# Antibody Fv substitutions against a Brassicales mitochondrial glycoprotein family protein

Target, a mitochondrial glycoprotein family protein from Brassicales: MRNKVNSLLKRGLKVVGDGMLLNIIQSELRHEISNPRFLGVETGKLGSFELDWDSPGNRDVVLRRRFDSGEEVVVSALLQQEPIDDDADDIAFPRGAVAKVCISKPSLSSVLQFDCRVLETGRGSSDFEIERAFYIRSLCGSSPNGGDFFSTLDLRLQDALKQYLTSKGISEGLTNYILCHLNKKEQEQYVNWLRKLESTVSHSLKQ

Starting Fv, numbered sequentially along each chain: VH: EVQLVESGGGLVQPGKSLKLSCEASGFTFSKYQMHWVRQAPGRGLESVAYISSSGSSTKYADAVKGRFTVSRDNAKNLLFLQMNILKSEDTAMYYCARYEIKNTYWGQGTMVTVSS VL: DIQMTQSPSSLPASLGDRVTINCQASQDIFYYLNWYQQKPGKAPKLLIYYTDFLEDGVPSRFSGSGSGRDSSFTISSLESEDIGSYYCQQLRDVPFTFGPGTKLEIK

Structure prediction before any mutation:
């Protein structure tokens, strides 16, 4: 199916002249900016986290918090490709995020890692779900011991681990920030790309 | 045709309460976030309150936080602003507004005067 | 809340002048900025949306530019009907705050 769609698009591109292409680009740009679905949704808060890595060309972000003890918490969050199910009418962000939460202590050679999903739970609200919890013994690329699926753990342990992450700052403020930042960045990158494409096509028409 | 009609303004003493209404027509009200904006005589525009399309999320300007409450009745196409503990600086024309980036709609406004 | 400033606060100008009004935000608002014109006793009228898109029916002498924190609004040749107050508004985060306004007057 994907190869068939690409072939049809190539045929369409052969037929489309620069003037028609410009009109299509401008129509898409106008559509994208007229009523963004997350208009009015409050950006979350970093709290004690710092923005360690944020590239305008990427769909990810790295957040870091350092404690006085030398402990560090690093959150690597990535926007999911697939949108959340469209039948949820009261959500602002079409895509959730996956987050790797890594906790390191200065005296330990291993890193505790949580694989999490970050999802909007209502407009202006979000939460995280732990999918896996495990530790990594080495930074040299050794296969980590496979973590248990979080849902198979004792319920008191599940709750304690979630409370532990919350105590490190993984809370609604941060999950709102992650969702808002990544979804807005994706839309802004698309708008920037459309504006650059429009400019390029317009210069061709002027010759 | 999108129409927004405010009502409920008037003269009120400081410390008292007043409830504004905005009746919406010409669009599916429940699909749109709504806003209250005010303008004191001879002064600029000031955002007062925001409410999401479902009513589940609200935001307020600092000057009115804790005193004003925005709400909506999506079945009746009504937006409300409950104003408590009114102060003289709350004297303004109050507009209800529907913002999208391109499409912006304003009512004609209702005047609130807070005077002893 | 995102704080918005405008300069100048009052702008006397002559017919035919090129007029520029500046707007600044306390944080990055990308292109989420609208410009409004307000006549006394009337609701604001949208002129420019998303920084530089002209609203339908607005004369081409009006334009906008900028991004991030800094935006500007320009009237290429002032006409008598352009007298009034001008406001920028950010639409990045609620509440969608306005600039304090610029009163455009004939010299």
């Amino acid at each position: 199916m994907r190869n068939k769609v690409n072939s049809l698009l190539k045929r369409g591109l052969k037929v489309v002249g620069d003037g028609m292409l410009l009109n299509i680009i401008q129509s898409e740009l106008r559509h994208e900016i007229s009523n963004p679905r997350f208009l009015g949704v409050e950006t979350g808060k970093l709290g004690s986290f710092e923005l360690d890595w944020d590239s305008p060309g990427n769909r990810d972000v790295v957040l870091r918090r350092r404690f006085d003890s030398g402990e560090e918490v690093v959150v690597s969050a990535l926007l999911q490709q697939e949108p959340i199910d469209d039948d949820a009418d009261d959500i602002a962000f079409p895509r959730g995020a996956v987050a790797k939460v890594c906790i390191s202590k200065p005296s330990l050679s291993s890193v505790l890692q949580f694989d999490c999903r970050v999802l909007e739970t209502g407009r202006g609200s979000s939460d995280f779900e732990i999918e896996r919890a495990f530790y990594i013994r080495s930074l040299c690329g050794s296969s980590p011991n496979g973590g248990d699926f979080f849902s198979t753990l004792d319920l008191r342990l599940q709750d304690a681990l979630k409370q532990y992450l919350t105590s490190k700052g993984i809370s609604e403020g941060l999950t709102n920030y992650i969702l808002c930042h990544l979804n807005k960045k994706e839309q802004e990158q698309y708008v920037n790309w459309l504006r650059k494409l429009e400019s390029t096509v317009s210069h061709s028409l002027k010759q | 045709e999108v129409q927004l009609v405010e009502s409920g303004g008037g003269l009120v003493q400081p410390g008292k309460s007043l409830k504004l209404s905005c009746e919406a027509s010409g669009f599916t009200f429940s699909k749109y976030q709504m806003h209250w904006v005010r303008q004191a005589p001879g002064r600029g525009l000031e955002s007062v309150a925001y409410i999401s399309s479902s009513g589940s999320s609200t935001k307020y300007a600092d000057a009115v936080k804790g005193r004003f409450t925005v709400s909506r009745d999506n079945a009746k196409n009504l937006l409300f602003l409950q104003m408590n503990i009114l102060k003289s600086e709350d004297t303004a024309m109050y507009y209800c507004a529907r913002y999208e980036i391109k499409n912006t709609y304003w009512g004609q406004g209702t005047m609130v005067t807070v005077s002893s | 809340d995102i704080q918005m400033t405008q300069s100048p606060s009052s702008l006397p100008a002559s017919l035919g002048d090129r007029v520029t009004i500046n707007c600044q935000a306390s944080q990055d608002i990308f292109y989420y900025l609208n410009w409004y014109q307000q006549k006394p006793g009337k609701a604001p009228k949208l002129l420019i949306y998303y920084t530089d898109f002209l609203e339908d029916g607005v004369p081409s002498r009006f334009s906008g530019s900028g991004s991030g924190r800094d935006s500007s609004f320009t009237i290429s040749s002032l006409e008598s009907e352009d007298i009034g107050s001008y406001y920028c508004q950010q639409l990045r985060d609620v509440p969608f705050t306005f600039g304090p306004g610029t009163k455009l007057e004939i010299k």

All structures and binding effects here are computed predictions, not experimental measurements.

## The light chain and the target helices

The first mutant combines light-chain F30→R and D52→Y. F30 rests against target E188, V191 and N192, while D52 forms a salt bridge with target R195. Per the model, the pair probably impairs recognition severely, and no reliable pose emerges. Tyrosine cannot replace the charge pairing with R195, a plausible cost, although the two substitutions are not separated.

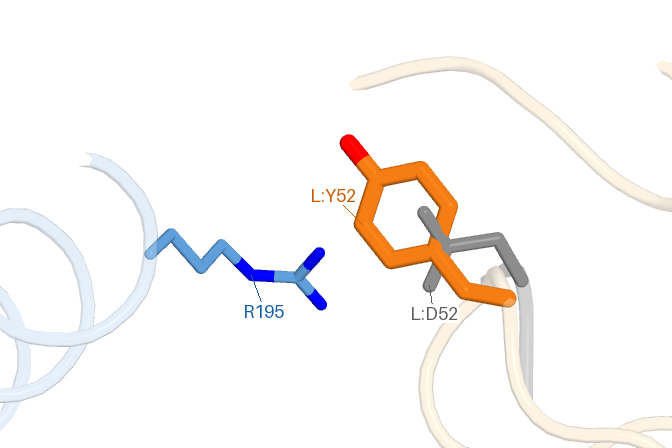
Light-chain D52→Y near target R195, overlaid on the earlier pose, with the old side chain gray, the new one orange and target residues blue. Throughout, dashed lines are the polar contacts of just the one model drawn; only those that persist from model to model count as bonds in the text.

The next mutant carries heavy-chain S56→Y with light-chain F30→N, Y50→I and V94→T. S56 grazes target R123, F30 lies on the E188 patch, Y50 covers I33, V191 and R195, and V94 meets G40. The predicted outcome is a greatly destabilized complex with no dependable geometry. Two broad aromatic surfaces disappear at once, which may matter, but any of the four changes could contribute.

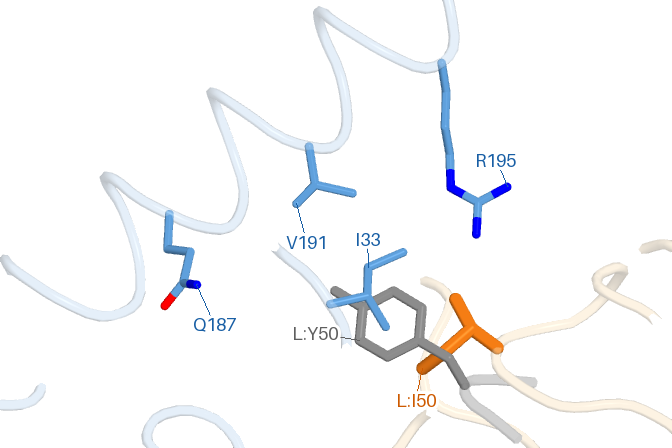
Light-chain Y50→I among target I33, Q187, V191 and R195.

## CDR-H3 and the light-chain aromatics

Heavy-chain S54→N, S56→F and E100→Y accompany light-chain R92→Y. The heavy-chain residues only brush the target, S54 at D90, S56 at R123 and E100 at S34 and L39, whereas R92 pairs with E188. Carrying these substitutions, the Fv is probably a far weaker binder than the starting design. The model cannot place it with confidence. Three new rings might crowd the interface, though no structure supports that reading.

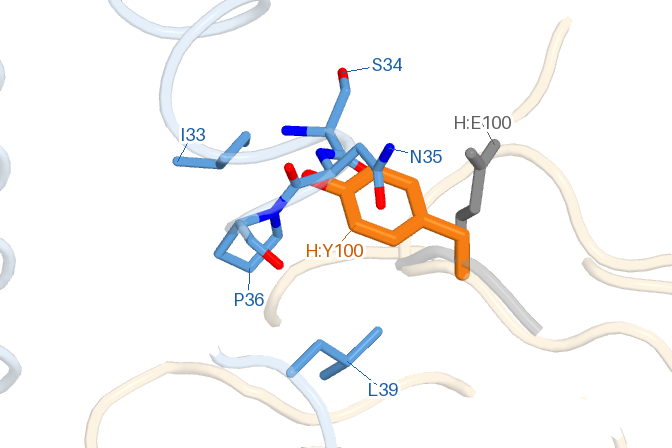
Heavy-chain E100→Y beside target I33, S34, N35, P36 and L39, overlaid on the earlier pose.

Light-chain Y32→W and F53→L alter two aromatics: Y32 hydrogen-bonds to target Q187, and F53 lies against L29 and I33. This mutant is expected to associate much less readily, and its pose is uncertain. Tryptophan lacks the tyrosine hydroxyl and leucine offers less flat surface, so both changes may fit the helices poorly.

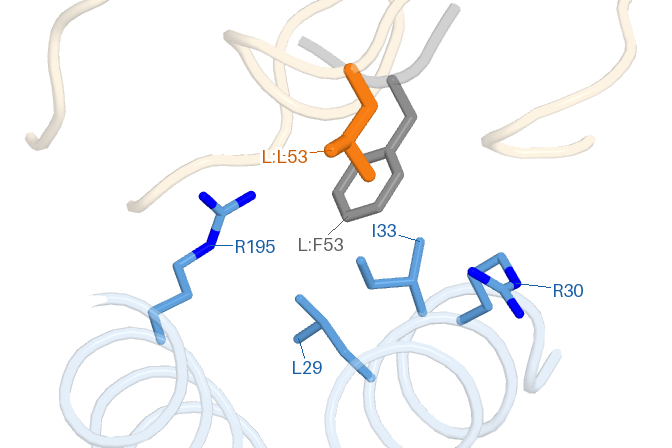
Light-chain F53→L near target L29, R30, I33 and R195.

Heavy-chain I101→L changes a residue in slight contact with target I33 and L39, and light-chain Y31→D replaces a ring lying against R195. As a variant of the starting design, this is predicted to be a much weaker binder, with no trustworthy pose. Aspartate might seem suited to arginine, but it gives up the ring's packing and brings negative charge near target E188. The shifted branching of leucine could also be responsible.

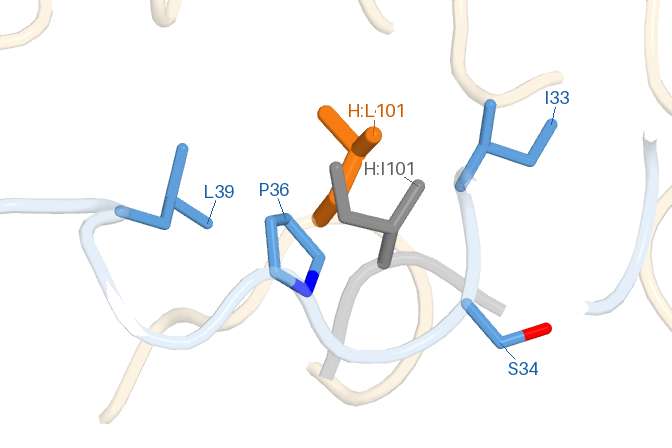
Heavy-chain I101→L beside target I33, S34, P36 and L39.

Light-chain Y50→I and F53→V replace neighboring rings that share target I33, with Y50 also reaching V191 and R195, and F53 reaching L29. The calculations predict greatly weakened binding and settle on no clear arrangement. Both replacements remain hydrophobic, suggesting that this patch needs the reach and shape of rings as well.

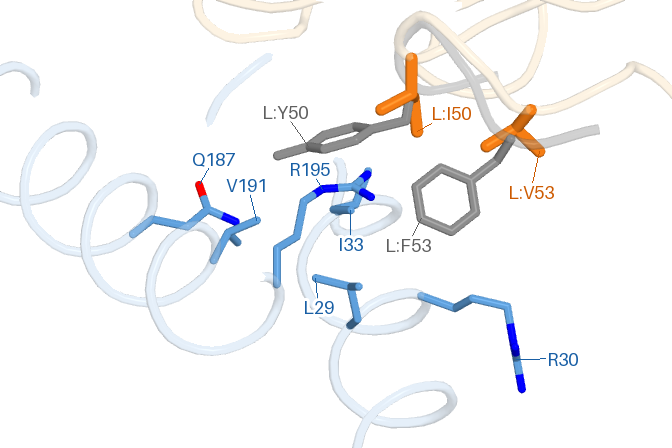
Light-chain Y50→I and F53→V facing target L29, R30, I33, Q187, V191 and R195.

Heavy-chain S53→N, at a position without stable target contact, is paired with light-chain Y50→L on the I33, V191 and R195 patch. Per the model, recognition probably suffers badly, and the pose is unresolved. Because S53 contributes little directly, loss of the tyrosine is the likelier cause.

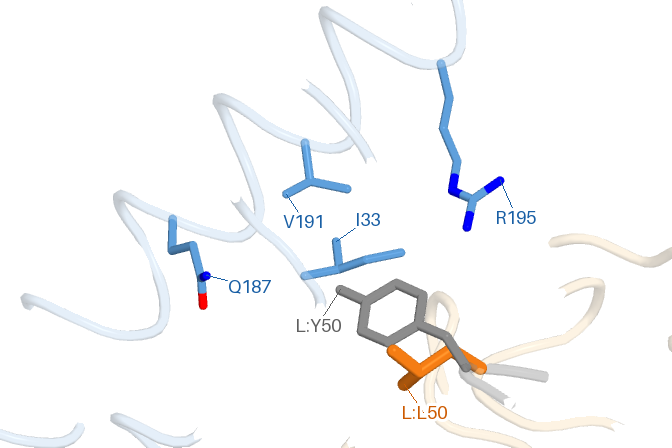
Light-chain Y50→L among target I33, Q187, V191 and R195.

In CDR-L3, light-chain R92→F replaces the salt-bridge partner of target E188, and F96→L replaces the ring over L39 and G40. The computed result is a strongly destabilized complex that lacks a credible pose. Leucine may cover the target loop less well, and a ring at position 92 may suit its polar surroundings poorly.

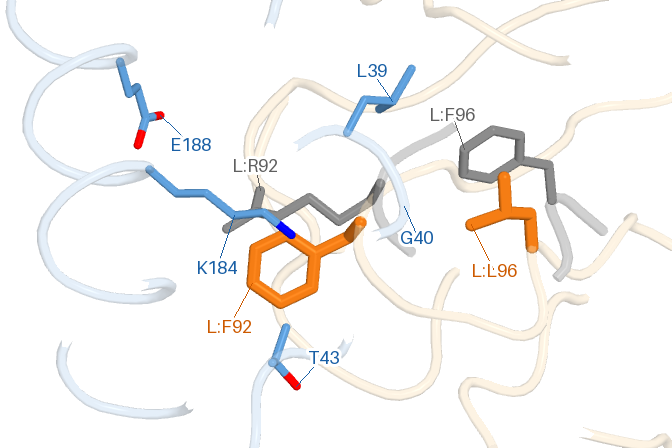
Light-chain R92→F and F96→L near target L39, G40, T43, K184 and E188.

## The heavy-chain loops and the polar rim

Heavy-chain S57→Q and E100→Q introduce two amides. S57 has no persistent contact, and E100 only skims target S34 and L39. With both, the Fv is probably a stronger binder, and this mutant becomes the working design. Q100 hydrogen-bonds to and packs against target N35, while Q57 just reaches V41 and G124. Unlike glutamate, glutamine can both donate and accept hydrogen bonds, which plausibly suits N35, although Q57 may share the credit.

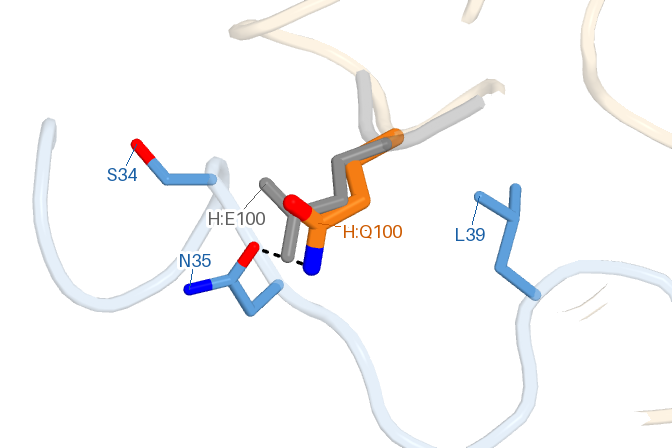
Heavy-chain E100→Q beside target S34, N35 and L39.

Heavy-chain S53→E is combined with light-chain D93→E. In the working design, S53 lightly contacts target R123 and D93 forms a salt bridge with K184. The mutant is expected to associate more readily, and both substitutions are kept. E53 lies against R123 and forms a salt bridge with it, whereas E93 leaves K184 and only grazes T43. The new charge pair may outweigh the lost one.

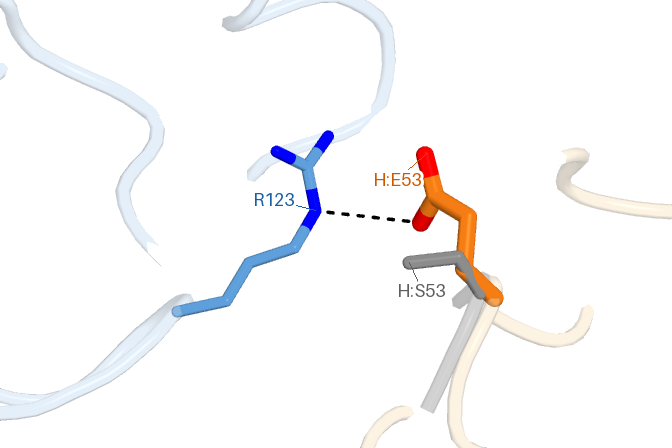
Heavy-chain S53→E next to target R123.

Light-chain Y32→I and Y50→H come next. Y32 contacts target F38 and hydrogen-bonds to Q187, and Y50 covers I33 and V191. Relative to the working design, this is predicted to be a far weaker binder. H50 retains I33 and hydrogen-bonds to R195, but I32 has no lasting contact. Heavy-chain E53 also loses its R123 salt bridge, and heavy-chain I101 its packing against S34. The added hydrogen bonds apparently cannot replace what the two tyrosines supply.

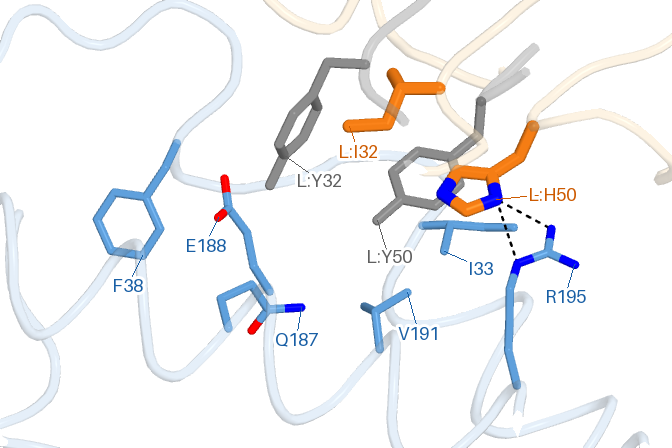
Light-chain Y32→I and Y50→H among target I33, F38, Q187, E188, V191 and R195.

Heavy-chain K102→S and N103→D join light-chain F30→R and R92→S. K102 brushes target S34, N103 has no stable partner, F30 rests on E188, V191 and N192, and R92 pairs with E188. The calculations predict strengthened binding, and all four enter the working design.

The pose shifts. Heavy-chain S102 packs against S34, and D103 forms a salt bridge with target R30. Light-chain R30 takes over the E188 salt bridge, hydrogen-bonds to H181 and lies along K184, while S92 makes only glancing contacts. Elsewhere, heavy-chain Q57 gains packing with R123, heavy-chain I101 with L39, and light-chain Y31 with E188. The heavy-chain E53 salt bridge is lost, as are the contacts of light-chain Y31 with R195 and Y50 with V191. Better charge pairing is a plausible explanation. F30→R also appears in the first mutant, so its effect there may reflect D52→Y, or R92 still occupying E188.

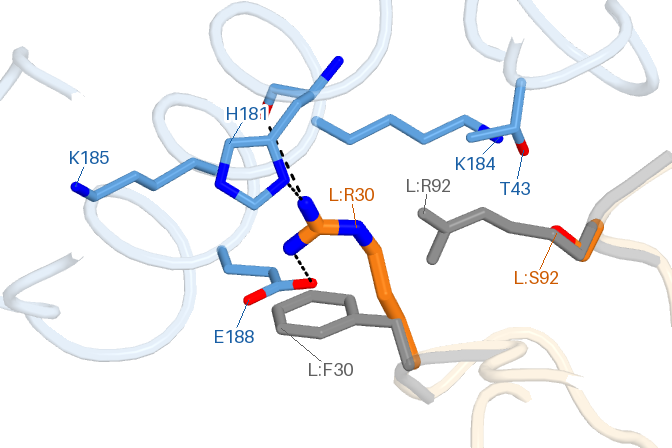
Light-chain F30→R and R92→S near target T43, H181, K184, K185 and E188, with the previous binder overlaid on the new pose.

Heavy-chain E53→S and Q57→S restore two starting serines. E53 now has no steady partner, while Q57 lies against target R123 and hydrogen-bonds to its backbone. Per the model, the reversion probably impairs recognition, and the working design stands. Neither serine holds a contact. Light-chain D56 also loses its salt bridge to target R30, and light-chain V94 its backbone hydrogen bond to G40. Loss of the glutamine's reach is the more direct explanation.

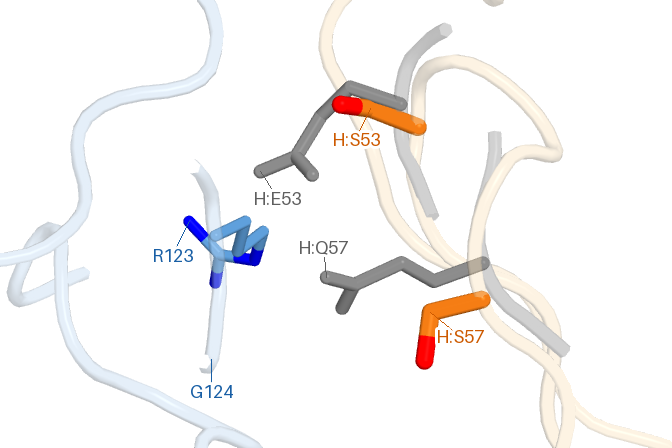
Heavy-chain E53→S and Q57→S near target R123 and G124.

## The L39–G40 loop and its surroundings

Heavy-chain Q100→D alters the residue against target N35, and light-chain F96→V alters the ring on L39 and G40. The predicted outcome is a greatly destabilized complex. D100 only skims S34, and V96 keeps L39 but not G40. Some contacts appear, including the heavy-chain E53 salt bridge, but heavy-chain I101 leaves L39 and D103 leaves target R30. Both new side chains may be too short to hold the loop in place.

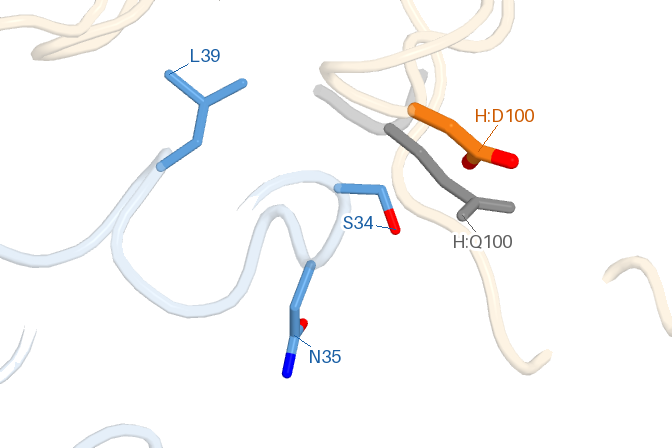
Heavy-chain Q100→D beside target S34, N35 and L39.

Heavy-chain S54→R, at a position grazing target D90, is paired with light-chain F96→L over L39 and G40. Carrying these, the Fv is probably a far weaker binder than the working design. R54 forms salt bridges with D89 and D90, and light-chain L91 and S92 gain backbone hydrogen bonds to G40 and V41. However, L96 loses G40, heavy-chain Q100 loses N35, and heavy-chain I101 loses S34. The new bonds apparently do not offset this disruption, and the loss of F96 is a suspect shared with two earlier mutants.

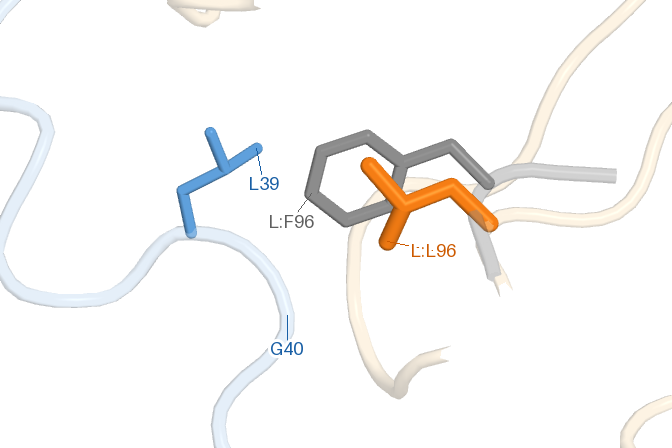
Light-chain F96→L against target L39 and G40.

Heavy-chain D103→W accompanies light-chain R30→N, Y32→D and Y50→N. D103 pairs with target R30, light-chain R30 engages H181, K184 and E188, Y32 meets F38, K184 and Q187, and Y50 covers I33. The mutant is expected to associate much less readily. In a different pose, W103 rests on S34, N30 hydrogen-bonds to N192, N50 contacts I33 and R195, and D32 has no steady partner. Removing two salt bridges and two rings together probably undermines the earlier arrangement.

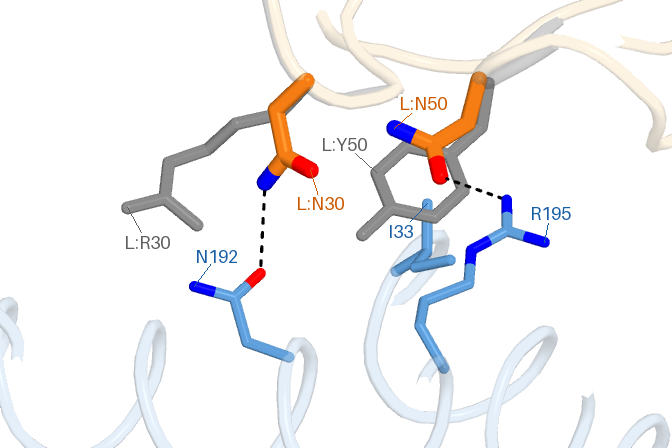
Light-chain R30→N and Y50→N near target I33, N192 and R195, with the previous binder overlaid on the new pose.

## The resulting interface

The best design carries heavy-chain S53→E, S57→Q, E100→Q, K102→S and N103→D with light-chain F30→R, R92→S and D93→E. It is predicted to bind far better than the starting Fv, with a confidently modelled interface.

Final Fv: VH: EVQLVESGGGLVQPGKSLKLSCEASGFTFSKYQMHWVRQAPGRGLESVAYISESGSQTKYADAVKGRFTVSRDNAKNLLFLQMNILKSEDTAMYYCARYQISDTYWGQGTMVTVSS VL: DIQMTQSPSSLPASLGDRVTINCQASQDIRYYLNWYQQKPGKAPKLLIYYTDFLEDGVPSRFSGSGSGRDSSFTISSLESEDIGSYYCQQLSEVPFTFGPGTKLEIK

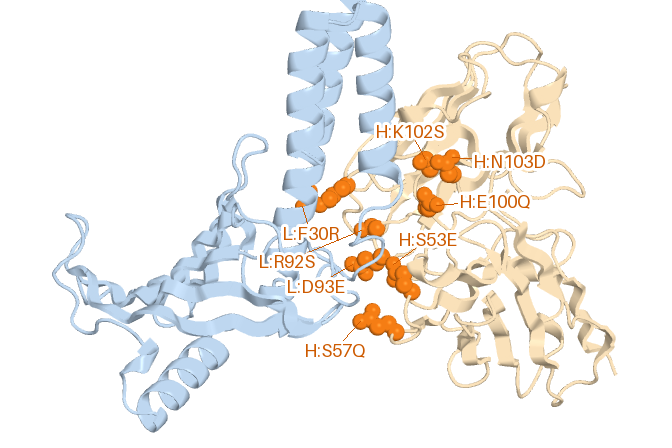
The final complex, with the target pale blue, the binder pale orange and side chains that differ from the start as orange spheres.

The predictions favor a conserved aromatic core. Light-chain Y49, Y50 and F53 surround target I33, Y32 meets F38 and Q187, and F96 covers L39 and G40 beside the V94 backbone. Heavy-chain Q33 and I101 hold L39 from the other chain.

Around this core, they favor matched polar groups. Target R30 takes acidic partners in heavy-chain D103 and light-chain E55 and D56, R195 takes light-chain D52, and E42 takes heavy-chain K59. E188 pairs with an arginine at light-chain 30, accompanied by a small residue at 92. Glutamines at heavy-chain 57 and 100 reach R123 and N35, and light-chain E93 hydrogen-bonds to T43.

The predictions disfavor replacing light-chain Y32, Y50, F53 or F96, even with other hydrophobic residues, and disfavor trading core packing for peripheral salt bridges or hydrogen bonds. Because every mutant changes several residues, these preferences are inferred from combinations.